The target was a RelE/ParE family toxin from a type II toxin-antitoxin system of Hyphobacterium, possibly a single domain of the protein. Its site was mostly helical, mixing small and hydrophobic residues with charged and polar ones.

Target sequence: MPKVEYSERARANIKDIGRYTILNWGAQQADKYVGELLQRIEQAMEWPEGAPEIMIGDDIVRKLIIAHHVVYYSIEADRVLIRAILHFSQLPDRLRE

The starting binder was a 122-residue nanobody: QVQLVESGGGLVQPGGSLRLSCAASGFTSRIVAMGWYRQAPGKQRELVARFIVEIFIVYADSVKGRFTISGDNAKNTVYLQMNSLKPEDTAVYYCNAEERLRGVVGGYIDYWGQGTQVTVSS

In silico complex, binder last:
Amino acid sequence: MPKVEYSERARANIKDIGRYTILNWGAQQADKYVGELLQRIEQAMEWPEGAPEIMIGDDIVRKLIIAHHVVYYSIEADRVLIRAILHFSQLPDRLRE
Amino acid sequence: QVQLVESGGGLVQPGGSLRLSCAASGFTSRIVAMGWYRQAPGKQRELVARFIVEIFIVYADSVKGRFTISGDNAKNTVYLQMNSLKPEDTAVYYCNAEERLRGVVGGYIDYWGQGTQVTVSS
């Protein structure tokens, strides 16, 4: 099984999602939502090649839609790196997918 | 065999402190979350604090600022430092660990410790 790691940006994204959820719906909902989001990410990375490659700038990445978020990741030699986790409202120019 | 071993509970006066620990063993897959829940008599089990993928920590509003969860999934051990304890913190505290099952769609199992009693009274 490839090792799943989270970039500094992805870690910050997770913390922001958690804080936003706490502020709007409380700690119990944040535990549920963030937990389920991360469970689904980790499960999907059992088959990381399931999503097609896309080019963003000079980088080859893959994307996965989970709930209200898009997860950008890359497959590296000894790991799968989660690069960013963005809410649909945060998505950059979609023409760059 | 998966085991969660809790320790550190006891009787303490209001304003006192306790430190709970939970050691997990017997897991064959990745532990993706660990934390603490509590259940007072006549109440539902409720979240106290959880540490998710070593990134996100969530605390119940009632314990924020007084309780601190620490540890890491690499050591399979989690701690709960409880300060400024109040009578309403009296409950059985349960360690929880969530294991992702390899090769099983939607395969996550929650494991629970046997619980440790925390009693806060004068």

Residues are numbered sequentially along each chain, not by an antibody scheme. All structures and binding effects described here were predicted by computation, and none was measured. Each step mutated the template, meaning the best design so far.

Step 1 made V58I+R100Y. In CDR2, V58 rested against target A27 and D31, while R100 in CDR3 lay along target E42 and formed a salt bridge with E46. The modelled interaction got weaker. The variant could not be placed reliably, so poor accommodation of the bulkier isoleucine or the rigid ring was only a guess.

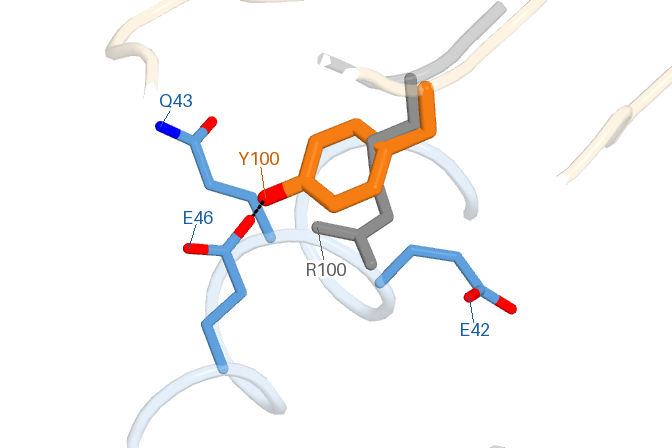
R100Y near target E42, Q43 and E46, with the old side chain gray, the new one orange and target residues blue. Each close-up shows one of several predicted models, with close polar atoms joined by dashes; the text follows the consensus of the predictions, so the two can differ.

Step 2 tried R30V+G106A. R30 in CDR1 formed a salt bridge with target E42, and G106 in CDR3 grazed target Q43. The predicted effect was negative. No dependable structure emerged, but valine cannot pair with a carboxylate, which may have contributed.

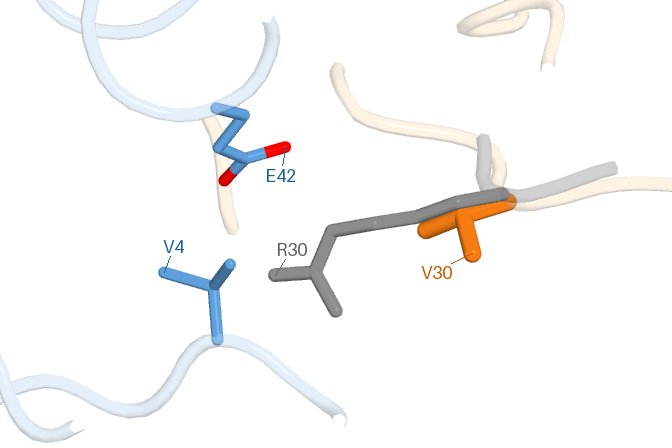
R30V beside target V4 and E42.

Step 3 combined I55V+F56K+G106A. In CDR2, I55 nestled among target Y6, R11, I14 and K15, and F56 covered target G18, A30 and V34; G106 just reached target Q43. The set was predicted to destabilize the complex. Its geometry was uncertain, though shortening one hydrophobic side chain and putting a charge in place of another plausibly suited this largely nonpolar patch poorly.

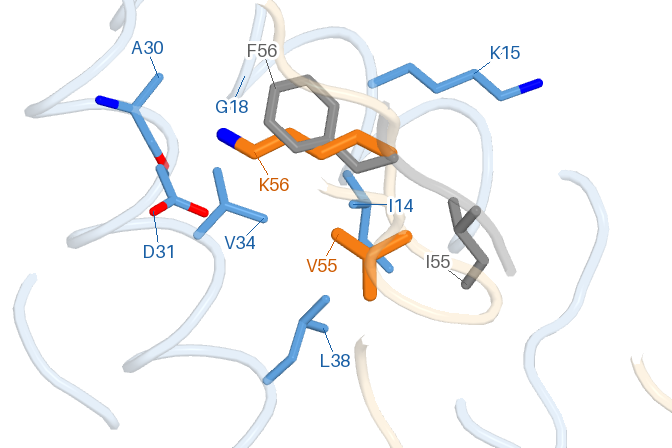
I55V+F56K overlaid on the template's pose, with target I14, K15, G18, A30 and V34.

Step 4 introduced V32R+V53N. V32 in CDR1 had no lasting contact, and V53 in CDR2 leaned on target L38. The modelled interaction got much stronger, and this variant became the template. R32 now reached target Q39, while N53 stayed against L38 and added a hydrogen bond to target E42. These gains apparently outweighed lost CDR3 contacts with target M1, Q39 and E46, although neither mutation could be credited alone.

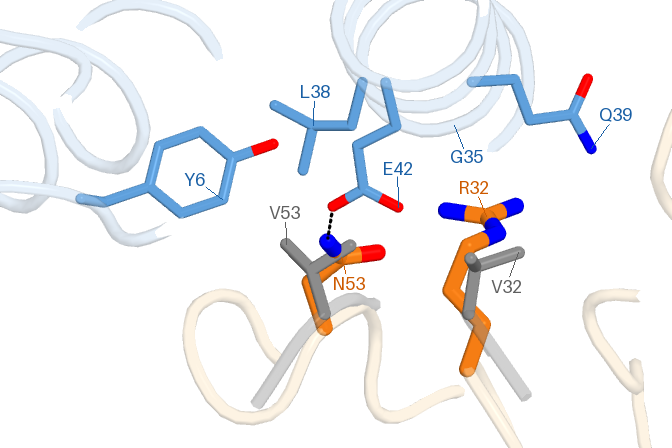
V32R+V53N with target Y6, G35, L38, Q39 and E42.

Step 5 made I55S+G103P. I55 occupied the patch around target Y6 and I14, and G103 in CDR3 brushed target E46. The pair was expected to reduce affinity sharply. New contacts could not be assigned; serine may have left the patch uncovered, or proline may have distorted the loop.

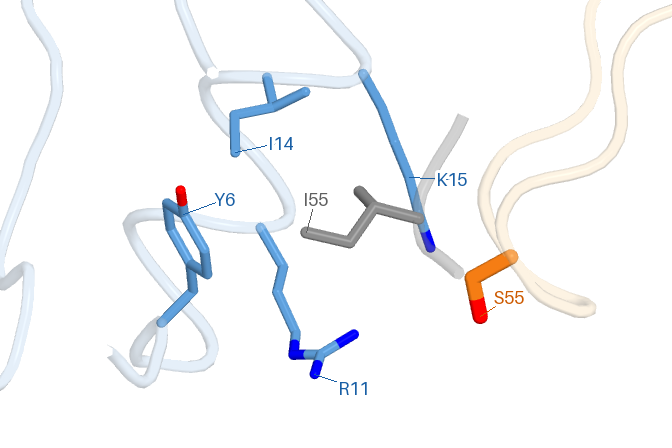
I55S overlaid on the template's pose, among target Y6, R11, I14 and K15.

Step 6, I57A+V105S, changed a CDR2 and a CDR3 residue, neither in steady contact with the target. The predicted effect was positive, and both mutations were kept. A57 still made no steady contact, and S105 only skimmed target Q43. Elsewhere, R30 gained a hydrogen bond to the backbone of target V4, R32 gained one to target Q39, and R102 met target M1. Binder Y37 and L47 lost contacts with target D31, as did Y108 with target Q39. The benefit was probably indirect, through a shift in how the loops sat.

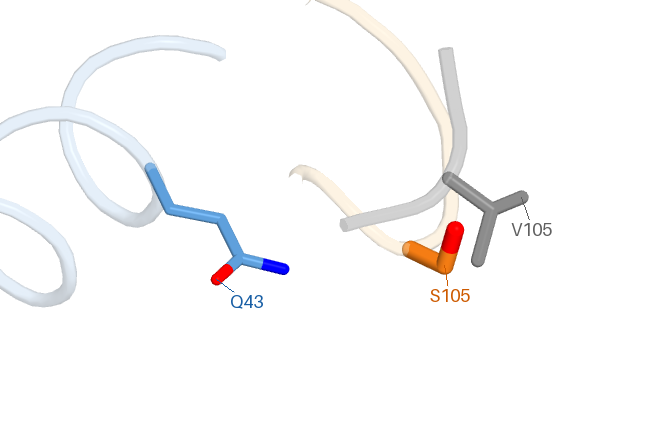
V105S next to target Q43.

Step 7 tested G103R+Y108F, at CDR3 positions lightly touching target E46 and Q39, respectively. The mutations were predicted to destabilize the complex. R103 formed no salt bridge with target E46, and F108 lost steady contact, although R32 gained packing against target G35. Losing glycine's flexibility or tyrosine's hydroxyl may have been the cost.

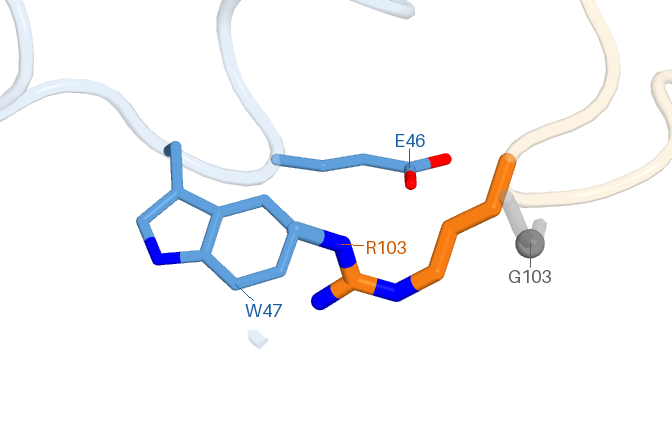
G103R near target E46 and W47.

Step 8 brought N53L+V58F+L101M. N53 touched target L38 and hydrogen-bonded to E42, V58 sat against target A27 and D31, and L101 grazed target E46. The predicted effect was strongly negative, with no trustworthy binding arrangement. Leucine could not have kept the hydrogen bond, and phenylalanine may have crowded the target helix.

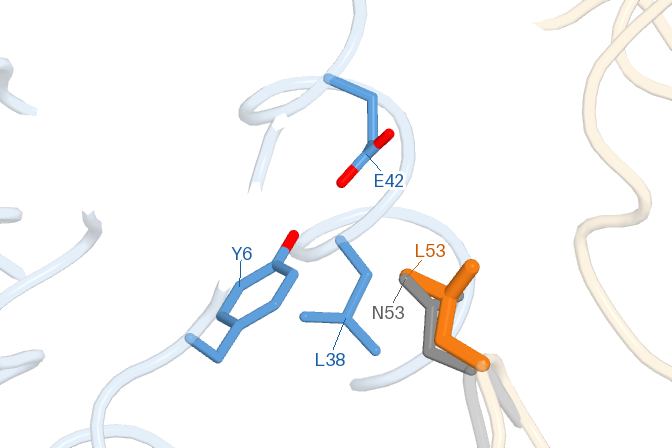
N53L with target Y6, L38 and E42.

Step 9 paired R32N+I55D. R32 hydrogen-bonded to target Q39 and the backbone of G35, while I55 lay against target Y6, R11, I14 and K15. The modelled interaction got far weaker, and the binder's position was unresolved. Asparagine perhaps lacked the reach, and aspartate probably could not replace hydrophobic packing, even with positive charges nearby.

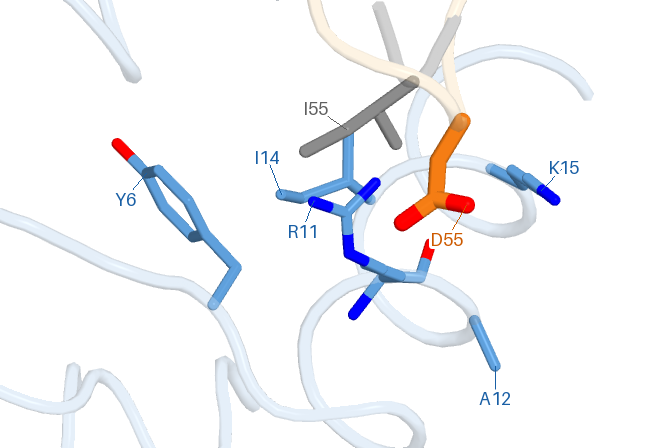
I55D overlaid on the template's pose, near target Y6, R11, I14 and K15.

Step 10 made E54G+E98Q+L101I. E54 and L101 had marginal contacts with target R11 and E46, respectively, and E98 by then had no steady partner. The trio was expected to enhance affinity and was carried forward. None of the new residues gained a contact, but F56 now also met target K15. Removing two negative charges may have helped on a partly acidic surface, though the contacts did not settle the cause.

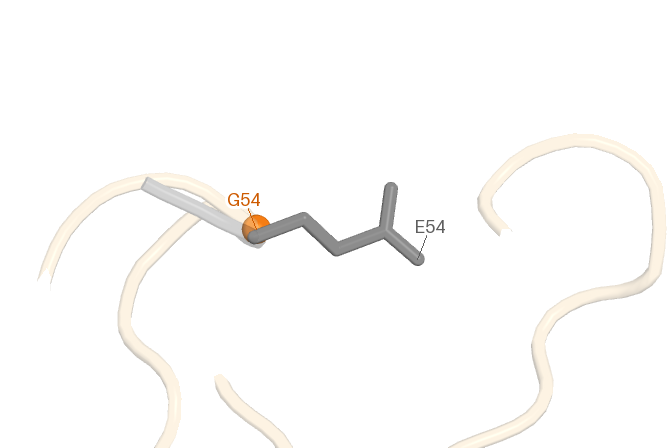
E54G, with no target residue close enough to draw.

Step 11 tried F56Y+V58A+G103S. F56 spanned target K15, G18, I22, A30 and V34, V58 touched target A27 and D31, and the backbone of G103 hydrogen-bonded to target E46. Together they were predicted to destabilize the complex severely. Without a reliable structure, a buried hydroxyl, lost valine packing and a stiffer loop all remained possible causes.

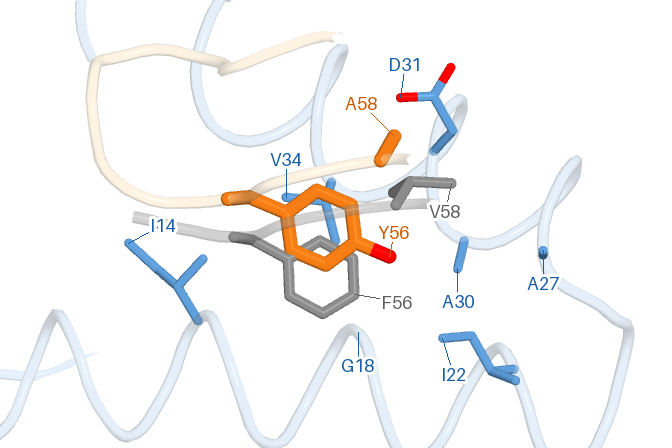
F56Y+V58A with target G18, I22, A27, A30, D31 and V34.

Step 12 introduced R30K+R102H+S105A. R30 engaged both target E42 and the backbone of V4, R102 lay against target M1 and E46, and S105 brushed target Q43. The modelled interaction got weaker. K30 kept the salt bridge but not the backbone bond, suggesting that arginine's forked tip served two partners better. H102 added a hydrogen bond to target E46, but G103 lost its own, and F56 slipped away from target I22 and A30.

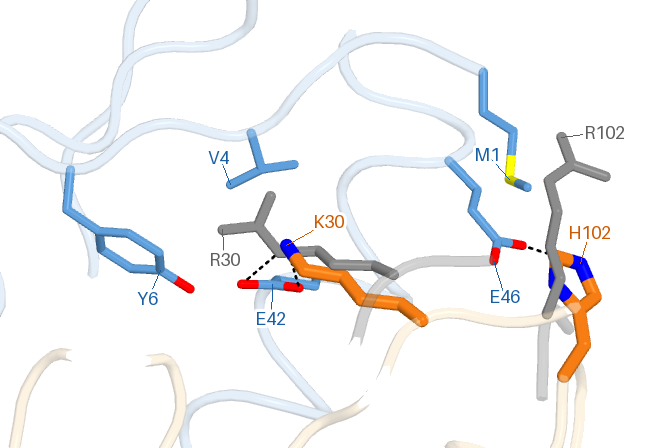
R30K+R102H with target M1, V4, E42 and E46.

Step 13 combined R32L+F56Y+R100F. R32 bonded to the backbone of target G35, F56 covered the patch around target G18, and R100 ran along target Q39, E42 and Q43 to pair with E46. A large reduction in affinity was expected. The modelled contacts were too uncertain to read, but leucine offers no side-chain hydrogen bond, and either new aromatic residue may have fitted badly.

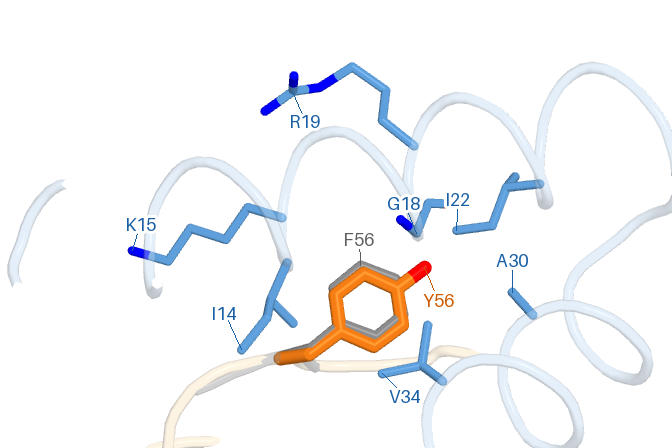
F56Y among target K15, G18, I22, A30 and V34.

Step 14 made R50N+R100M. R50 in CDR2 formed a salt bridge with target D31; R100 formed one with target E46 and lay across Q39, E42 and Q43. The pair was predicted to stabilize the complex and entered the template. N50 hydrogen-bonded to target D31, M100 stayed against target Q39 and E42, and the backbones of I101 and G106 gained hydrogen bonds to target Q43. A better-seated CDR3 may have outweighed losing both salt bridges, the bonds from R30 and R32 to the target backbone, and F56's contact with target A30.

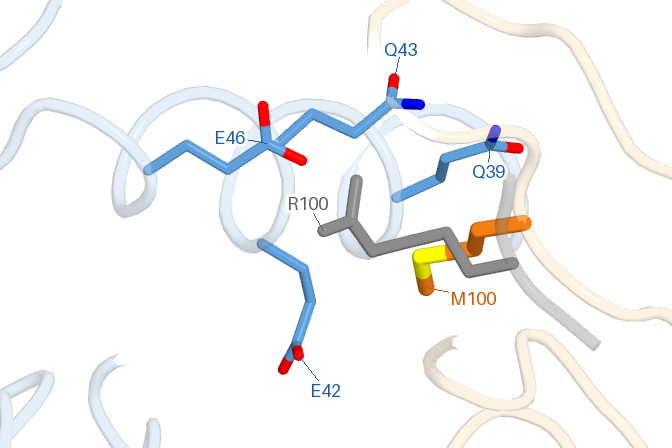
R100M beside target Q39, E42, Q43 and E46.

Step 15 tested I52F+M100S. I52 in CDR2 sat over target D31, V34 and G35, and M100 over target Q39 and E42. The predicted effect was strongly negative. F52 touched the same residues, while S100 hydrogen-bonded to target Q39 but no longer reached E42. V58 gained target A30 and F56 lost target I22, so the larger ring may have displaced CDR2 while serine gave up useful packing.

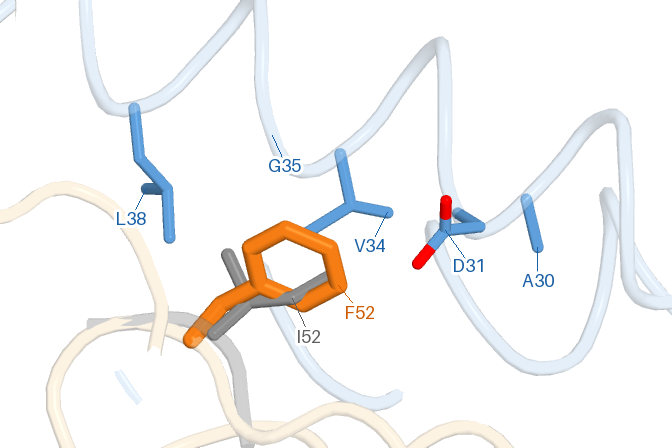
I52F with target A30, D31, V34, G35 and L38.

Step 16 paired N53S+I55R. N53 contacted target L38 and hydrogen-bonded to E42, and I55 rested on target Y6, R11 and I14. The modelled interaction got much weaker. S53 lost the hydrogen bond and scarcely reached either partner, while R55 kept target Y6 but traded R11 and I14 for L38. Serine was probably too short, and arginine may have been repelled by target R11.

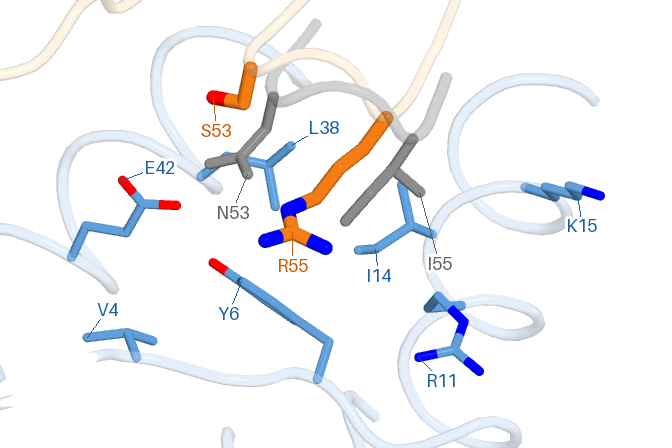
N53S+I55R with target Y6, R11, I14, L38 and E42.

The best design was the template from step 14, carrying V32R+R50N+V53N+E54G+I57A+E98Q+R100M+L101I+V105S. Its interface was modelled with confidence, and its predicted interaction was far stronger than that of the starting nanobody.

Its sequence: QVQLVESGGGLVQPGGSLRLSCAASGFTSRIRAMGWYRQAPGKQRELVANFINGIFAVYADSVKGRFTISGDNAKNTVYLQMNSLKPEDTAVYYCNAQEMIRGVSGGYIDYWGQGTQVTVSS

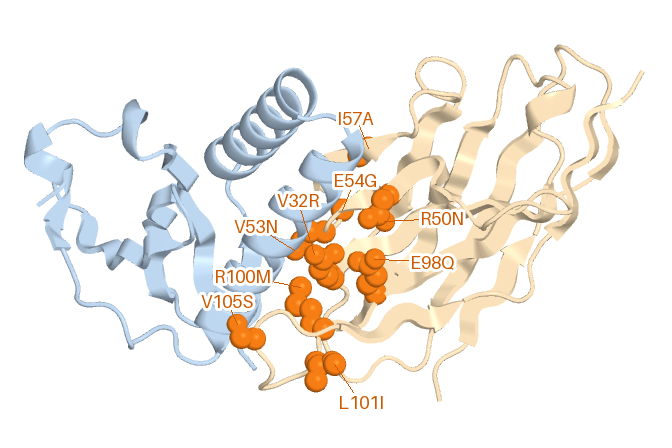
The whole final complex, with the target pale blue, the binder pale orange and side chains that differ from the start as orange spheres.

The predictions favored a binder with a hydrophobic CDR2 core: I52 over target V34 and G35, I55 against target Y6 and I14, F56 across target G18 and I22, and V58 at target A27. Beside it they favored polar side chains of suitable reach, with R30 and N53 engaging target E42, R32 engaging target Q39, and N50 engaging target D31. In CDR3, the preferred design placed a long, flexible methionine at position 100 and used the backbones of I101, V104, G106 and G107 to hydrogen-bond to target Q43 and Q39. Salt bridges to target D31 and E46 appeared dispensable.

The predictions disfavored variants that resized the hydrophobic core residues or made them polar, replaced R30, R32, N53 or G103, or put an aromatic ring or serine at position 100. Because every step changed several residues, each preference at a single position remained an inference.